The target is beta-hydroxyacyl-ACP dehydratase from Alistipes.

Target sequence: MLEGLYTCIARNGDKTRLEADISLNAAHPLFEGHFPGKPVLPGVCQLHIVKELIELHTGRSVNCRSVRELKFLSPIVPPHDILLRINFILNMTDNGIILQGTISTGDVQKTKIKATFV

Starting nanobody, numbered sequentially along the chain: QVQLVESGGGLVQAGGSLRLSCAASESISSLFIIGWFRQAPGPEREFVATINLIENRDYYRNSVKGRFTISRDNAKNTVYLQMNNMKPEDTAVYYCAAVKRVETRRGRAKEYWGQGTQVTVSS

Backbone model:
Amino acid sequence: MLEGLYTCIARNGDKTRLEADISLNAAHPLFEGHFPGKPVLPGVCQLHIVKELIELHTGRSVNCRSVRELKFLSPIVPPHDILLRINFILNMTDNGIILQGTISTGDVQKTKIKATFV
Amino acid sequence: QVQLVESGGGLVQAGGSLRLSCAASESISSLFIIGWFRQAPGPEREFVATINLIENRDYYRNSVKGRFTISRDNAKNTVYLQMNNMKPEDTAVYYCAAVKRVETRRGRAKEYWGQGTQVTVSS
């Protein structure tokens, strides 16, 4: 269960842009004992966070239809990575929401993503 | 710019208690998150406890639940960590950290860290 994994502490943007700051809950069971010595935010959890941020931003339910690019440039490791910056460009189309952008900590890009949500 | 100053560290016998303080240069109520992290000998810094002011909830690392208590005094702009029944594995440098909004137009946030205070638990 991913409840309590993160808090969206700021969100901004419009129909073409989604910017957000989120804070990971380092006390979440996912990070204790799951990868001894190296707690890492799994890629599937990152996609789930993106889905939820899109739903918050648009006010409607969506699902990931396709992922054209998902590059894990470096691992997201709490507690060193307690604040994540989300910066996405959105294209609202008849066939869904095409997004691309990054998840970063400070000035370091951690993940690059291109995906379509419907 | 938030400045965070830790105090209260020192040497304690196993089973003993210490209380750490983190004085913030701004009102605690204006922060999103504030709390404690620690680093034992080795490369990894680990979460200990935080107050999440957006959710109005406290969070604890599982290994310190029931032994450590985080609290705040808004009038003094201070967050405390009461550490009871301490164990040798609690030996570390303890850091205070906070997250605050820094750009209202863009909704940006930034994290701030203190200098750390040494806690040593002897057997």

All structures and binding outcomes here are computed, not measured.

## Design 1

The binder receives p.Tyr59Phe and p.Gly107Lys. Tyr59 in CDR2 rests against the target's Asn25 and Ala27, while Gly107 in CDR3 grazes its Ala10, Asn12, Asp21 and Arg85.

The design ranks worse than the starting baseline and has no reliable pose. Either the lost hydroxyl or a lysine near target Arg85 could be responsible.

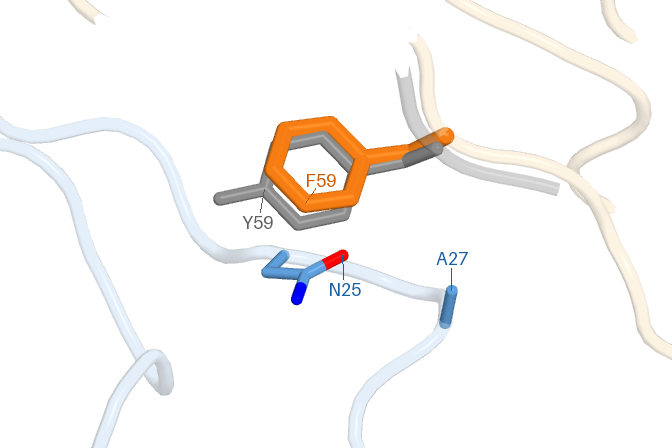
The p.Tyr59Phe edit beside Asn25 and Ala27, with the old side chain gray, the new one orange and target residues blue. These views use one predicted model apiece and draw its polar contacts as dashes; only those that persist from model to model count as bonds in the text.

## Design 2

Both edits, p.Asn52Ser and p.Tyr59Leu, lie in CDR2. Asn52 hydrogen-bonds to target Thr7, and Tyr59 lies against target Asn25 and Ala27.

Predicted affinity falls sharply, and the placement is uncertain. Serine may not reach Thr7, and leucine lacks tyrosine's flat face.

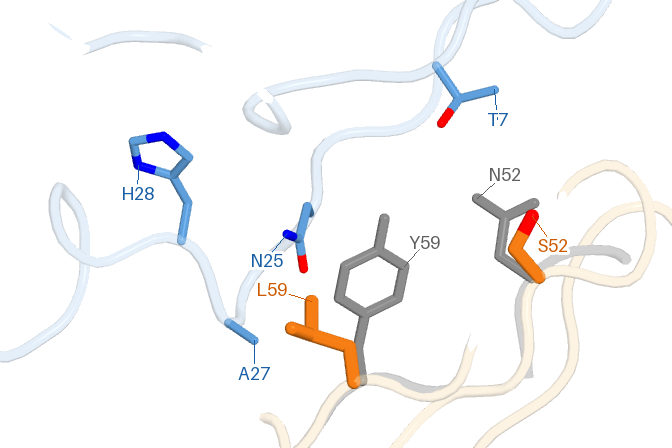
The p.Asn52Ser and p.Tyr59Leu edits, overlaid on the baseline pose near target Thr7, Asn25 and Ala27.

## Design 3

In CDR3, p.Arg101Lys replaces a residue brushing target Ala10, and p.Arg106Gly one that forms a salt bridge with target Glu19.

This design ranks better and becomes the baseline. Lys101 makes no lasting contact, but the backbones of Gly106 and Gly107 hydrogen-bond to target Asn12. Binder Arg108 takes over the Glu19 salt bridge and bonds to the target's Ala20 backbone, while binder Asn52 and Ile54 lose contacts. Glycine may let the loop settle better, though it is not tested alone.

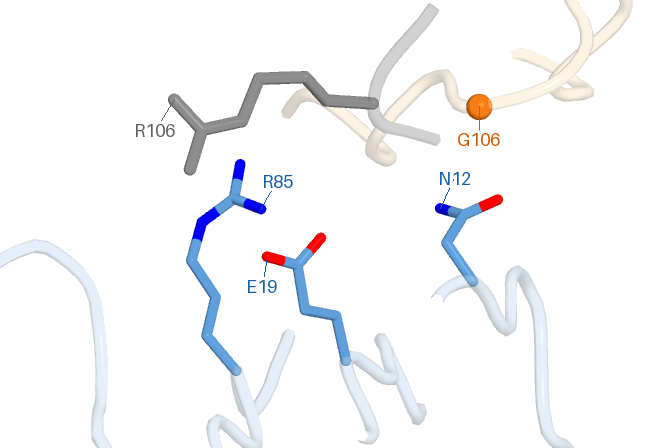
The p.Arg106Gly edit with target Asn12, Glu19 and Arg85.

## Design 4

Here p.Tyr59Leu joins p.Gly106Leu. Tyr59 covers target Asn25 and Ala27, and Gly106 bonds through its backbone to target Asn12.

The pair is predicted to bind far worse, with no dependable pose. Leu59 also appears in design 2, casting suspicion on it without isolating it.

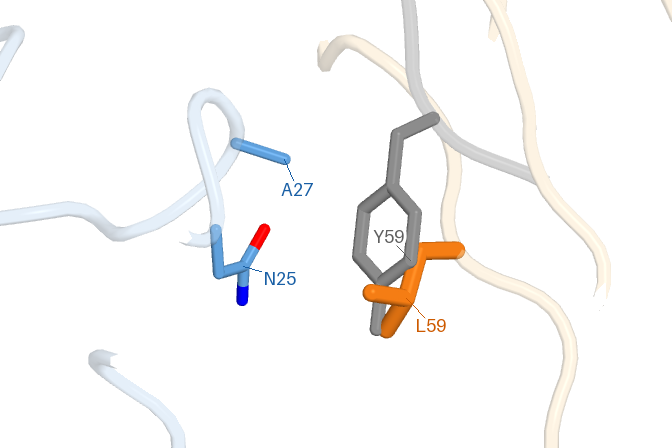
The p.Tyr59Leu edit next to target Asn25 and Ala27.

## Design 5

The single edit p.Val99Phe enlarges a CDR3 residue that lightly touches target Ile9 and Ile82.

It ranks lower, and its docking is unresolved. A rigid ring may be too bulky for this hydrophobic space.

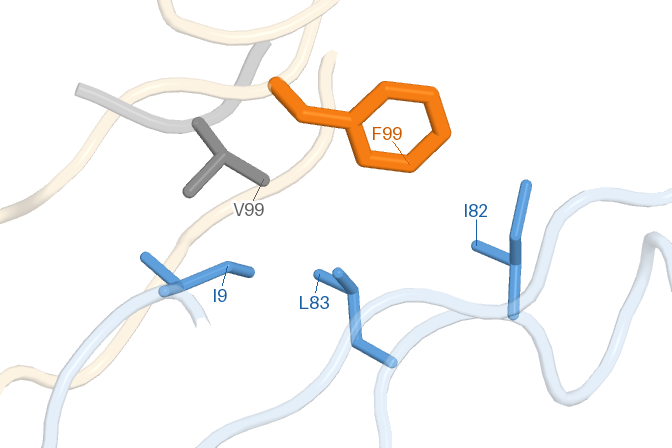
The p.Val99Phe edit among target Ile9, Ile82 and Leu83.

## Design 6

With p.Gly106Ser, a small polar side chain replaces the glycine whose backbone bonds to target Asn12.

Predicted affinity falls. No trustworthy pose emerges, so contacts cannot explain the loss.

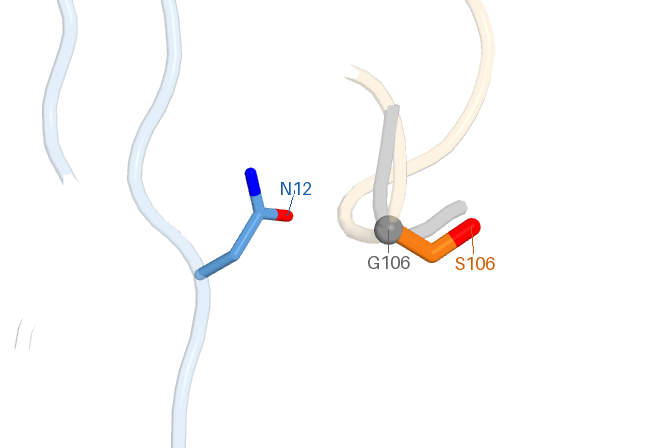
The p.Gly106Ser edit beside target Asn12.

## Design 7

The edits are p.Ile33Val in CDR1 and p.Asn52Phe in CDR2. Ile33 skims target Ser23, and Asn52 now only grazes target Thr7.

The result is a much poorer predicted binder, without a settled pose. Phenylalanine could crowd a polar site, although valine may contribute.

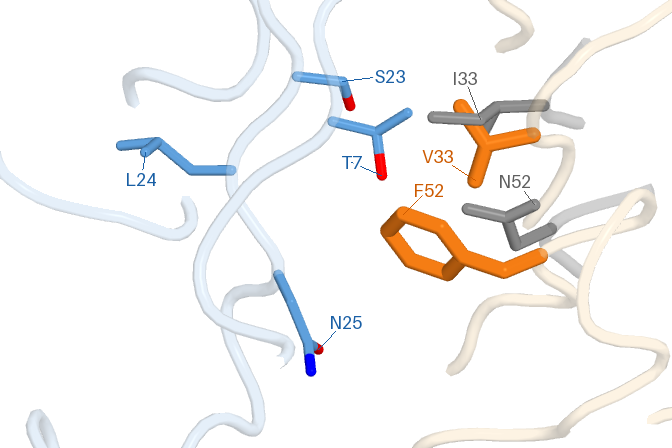
The p.Ile33Val and p.Asn52Phe edits near target Thr7, Ser23 and Asn25.

## Design 8

This design combines p.Asn52Asp with p.Arg108Lys. Asn52 brushes target Thr7. Arg108 forms salt bridges with target Glu19 and Asp21 and hydrogen-bonds to Asn87 and the Ala20 backbone, despite the nearby positive charge of target Arg85.

It ranks far worse and cannot be placed reliably. Lysine keeps the charge but probably cannot span partners as arginine's guanidinium group does. Asp52 may also cost something.

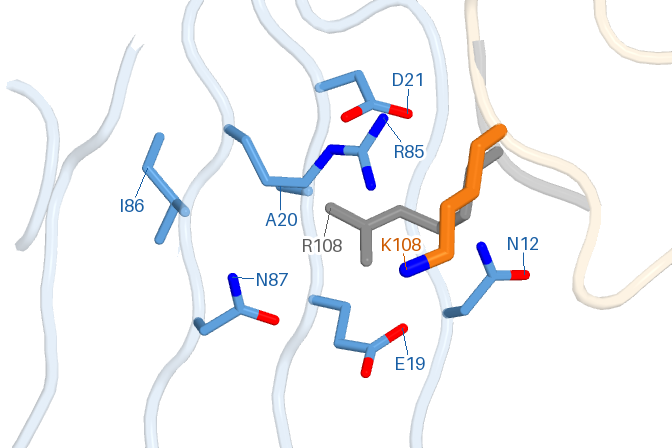
The p.Arg108Lys edit amid target Glu19, Ala20, Asp21, Arg85 and Asn87.

## Design 9

Isoleucine enters CDR2 through p.Asn52Ile and p.Tyr59Ile. The old residues graze target Thr7 and lie on target Asn25 and Ala27, respectively.

Predicted affinity falls steeply, leaving no clear binding mode. Branched hydrocarbons may suit this partly polar surface poorly.

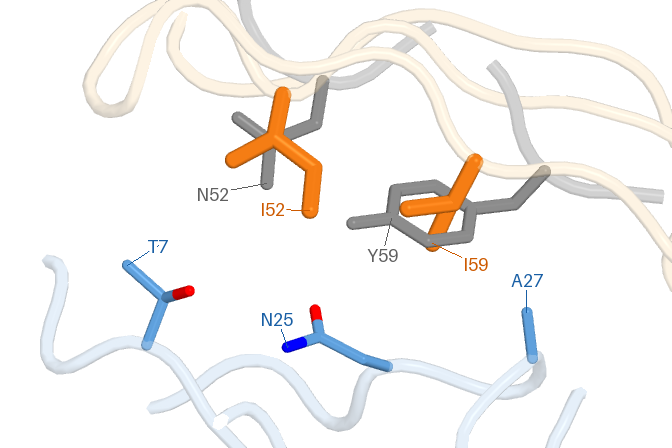
The p.Asn52Ile and p.Tyr59Ile edits with target Thr7, Asn25 and Ala27.

## Design 10

The edit p.Phe32Thr shrinks a CDR1 residue lying on target Thr7 and Ile9, while p.Val99Ile extends one just touching target Ile9 and Ile82.

Together they rank higher, giving a new baseline. Thr32 keeps the Ile9 contact, and Ile99 packs against target Leu83. Binder Asn52, Ile54 and Glu55 engage target Thr7, though binder Phe47 loses target Pro79. Removing the ring may let CDR2 approach, and isoleucine may fill space that phenylalanine overfills. The contributions cannot be separated.

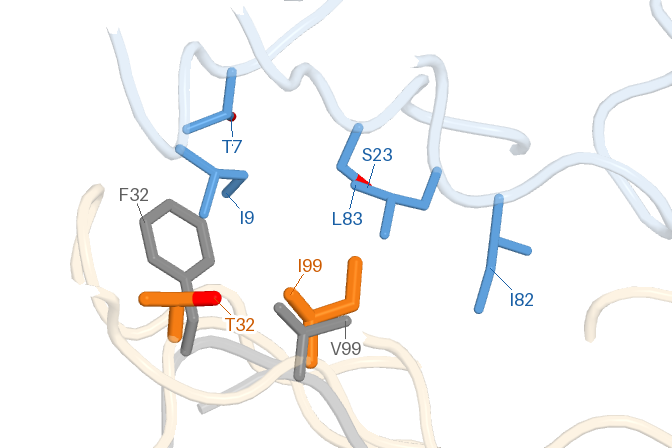
The p.Phe32Thr and p.Val99Ile edits near target Thr7, Ile9 and Leu83.

## Design 11

CDR3 receives p.Glu103Arg and p.Gly106Pro. Glu103 has no persistent target contact, and Gly106 makes its backbone bond to target Asn12.

The design is predicted to bind much worse, and its pose is uncertain. Proline restricts the backbone and lacks an amide hydrogen, though the charge reversal could also matter.

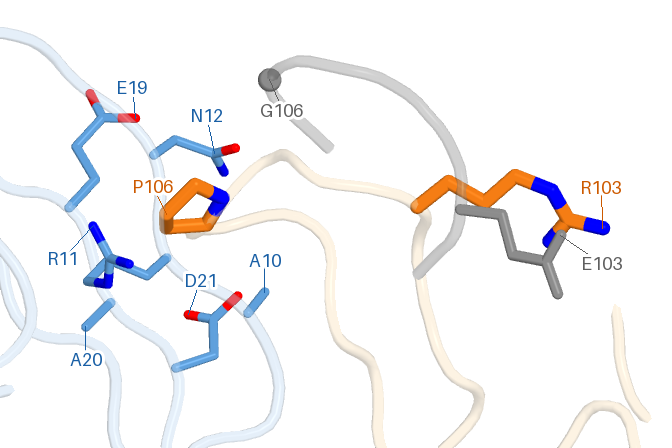
The p.Glu103Arg and p.Gly106Pro edits, overlaid on the baseline pose near target Ala10, Asn12 and Glu19.

## Design 12

Alone, p.Gly106Tyr puts a large ring on the residue bonded to target Asn12.

The ranking is essentially unchanged, so the baseline stays. Tyr106 only skims Asn12, but the backbone of binder Arg105 bonds to it instead. The loop apparently adjusts, so size alone cannot explain the earlier losses at position 106.

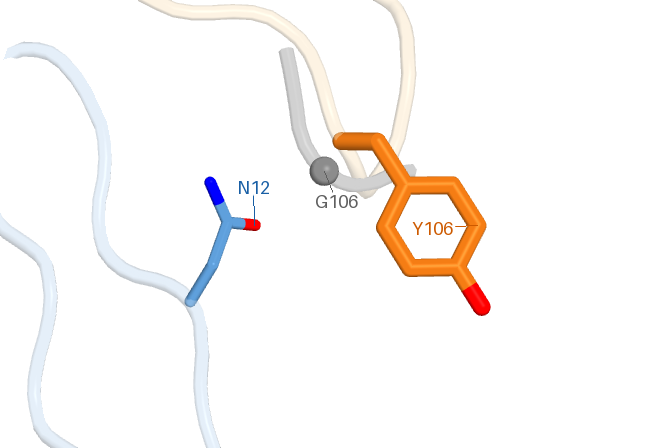
The p.Gly106Tyr edit beside target Asn12.

## Design 13

The CDR3 edits are p.Arg105Ser and p.Ala109Phe. Arg105 grazes target Asn12. Ala109 nestles against target Ile9, Asp21 and Leu83, its backbone bonding to Asp21 and Arg85.

This is a far poorer predicted binder, with no convincing pose. A ring probably cannot fit alanine's niche without disrupting those bonds, although the edit is not isolated.

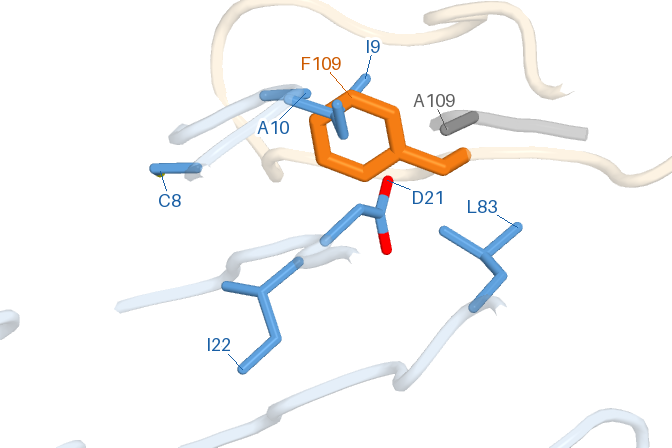
The p.Ala109Phe edit, overlaid on the baseline pose near target Ile9, Asp21 and Leu83.

## Design 14

The edit p.Thr32Ala trims the CDR1 residue resting on target Ile9.

Predicted affinity rises, and this becomes the baseline. Ala32 retains the same contact. A methyl group may suit the hydrophobic Ile9 better than a larger, hydroxyl-bearing side chain.

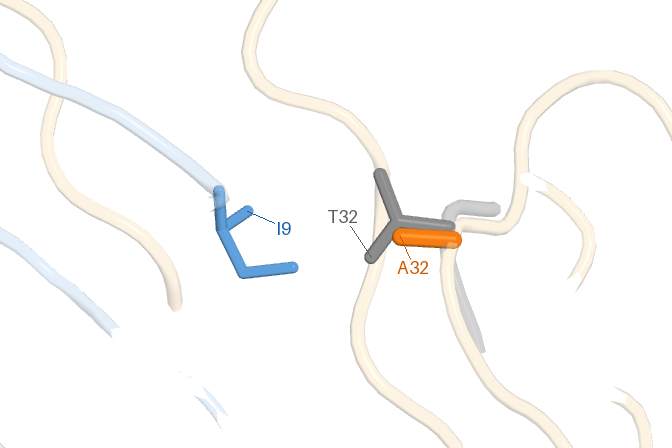
The p.Thr32Ala edit against target Ile9.

## Design 15

Here p.Arg57Lys changes a CDR2 residue with no stable target contact, and p.Arg105Glu reverses a CDR3 charge at the edge of target Asn12.

The design ranks level with the baseline, which is kept. Lys57 stays clear of the target and Glu105 still grazes Asn12, suggesting that both side chains are peripheral.

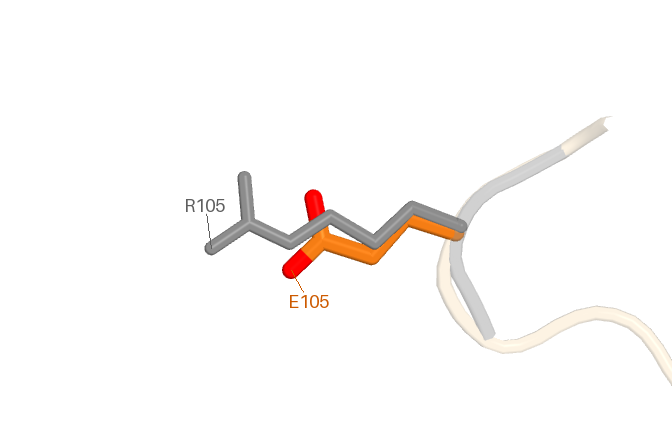
The p.Arg105Glu edit, with no target residue close enough to draw.

## Design 16

The binder takes p.Asn56Gly and p.Gly107Pro. Asn56 in CDR2 makes no regular contact, while the Gly107 backbone bonds to target Asn12.

It is predicted to bind worse. Neither new residue holds the target, and Gly106 also loses its Asn12 bond. New bonds from binder Arg105 to Asn12 and binder Glu111 to target Leu83 evidently do not compensate. Proline probably distorts the loop.

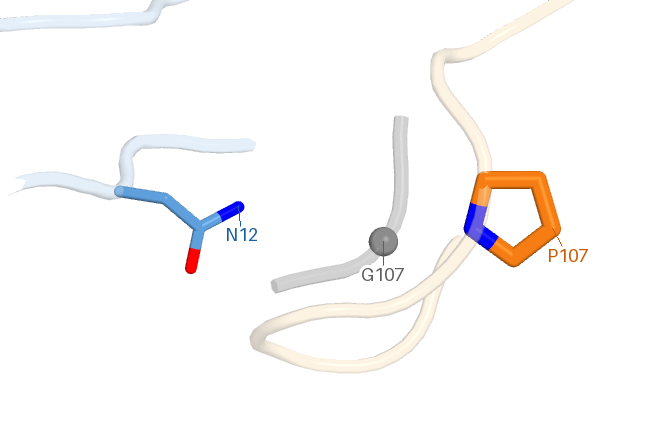
The p.Gly107Pro edit near target Asn12.

## Design 17

Now p.Asn56Gly is paired with p.Thr104Asp in CDR3. Neither old residue consistently touches the target.

Predicted affinity holds steady, and the baseline stands. Both new residues remain out of contact, while binder Glu111 gains packing against target Leu83. Tolerance of Gly56 here points to Pro107 as the liability in design 16.

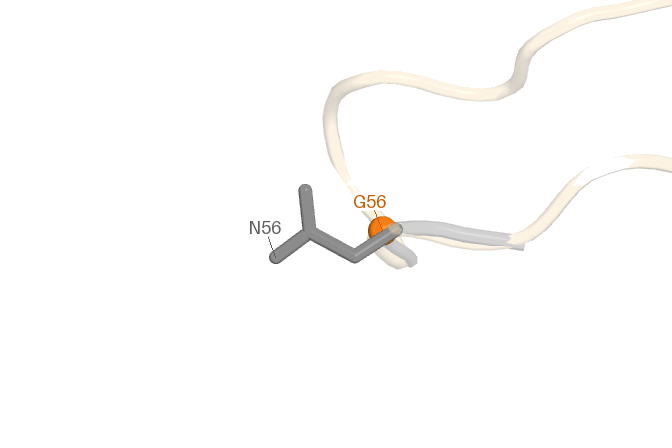
The p.Asn56Gly edit, with no target residue near enough to show.

## Design 18

The edits are p.Gly106Tyr and p.Arg108Glu. Gly106 bonds to target Asn12, and Arg108 links target Glu19, Ala20, Asp21 and Asn87 while sitting near target Arg85.

The design ranks far lower. Glu108 forms a salt bridge with Arg85 but gives up arginine's network. Tyr106 makes no lasting contact, and binder Gly107 and Ala109 lose backbone bonds to target Asn12 and Arg85, respectively. Since Tyr106 is neutral in design 12, the likely cause is glutamate beside the target's acidic Glu19 and Asp21.

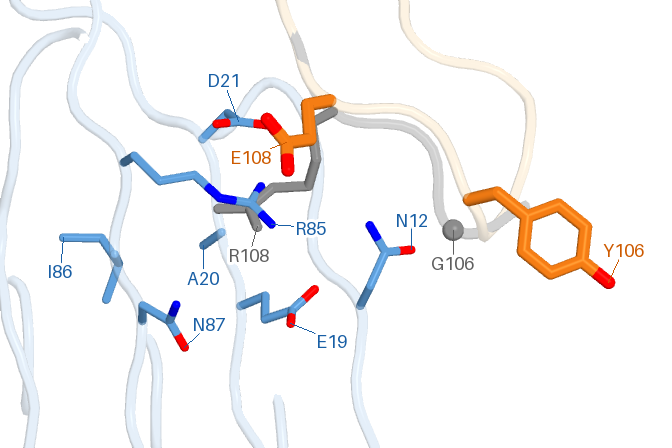
The p.Gly106Tyr and p.Arg108Glu edits with target Asn12, Glu19, Asp21 and Arg85.

## What the predictions favor

Design 14 is best overall, ranking far above the start with a confidently modelled interface. It carries p.Phe32Ala, p.Val99Ile, p.Arg101Lys and p.Arg106Gly.

Final sequence: QVQLVESGGGLVQAGGSLRLSCAASESISSLAIIGWFRQAPGPEREFVATINLIENRDYYRNSVKGRFTISRDNAKNTVYLQMNNMKPEDTAVYYCAAIKKVETRGGRAKEYWGQGTQVTVSS

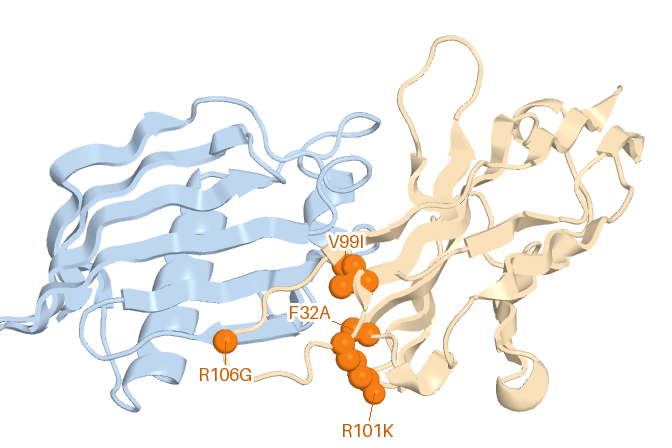
The final complex, with the target pale blue, the binder pale orange and changed side chains as orange spheres.

The predictions favor a CDR3 anchored on the target's strands: Arg108 reaching Glu19 and Asp21, a small Ala109 with backbone bonds to Asp21 and Arg85, and Gly106 and Gly107 presenting their backbones to Asn12. Target Ile9 suits modest nonpolar partners, namely binder Ala32 and Ile99, the latter also reaching target Leu83.

In CDR2, the predictions favor polar Asn52 by target Thr7 and Tyr59 over target Asn25 and Ala27, though neither is edited alone. Unedited framework residues complete the interface, with Phe37 and Trp113 on target Ile82 and Phe47 on target Ala26 and Ala27. Binder positions 56, 57, 104 and 105 appear tolerant.

The predictions disfavor phenylalanine at binder position 99 and serine at 106, although tyrosine at 106 is tolerated. Paired edits also argue against replacing Arg108, adding bulk at 109 or placing proline at 106 or 107.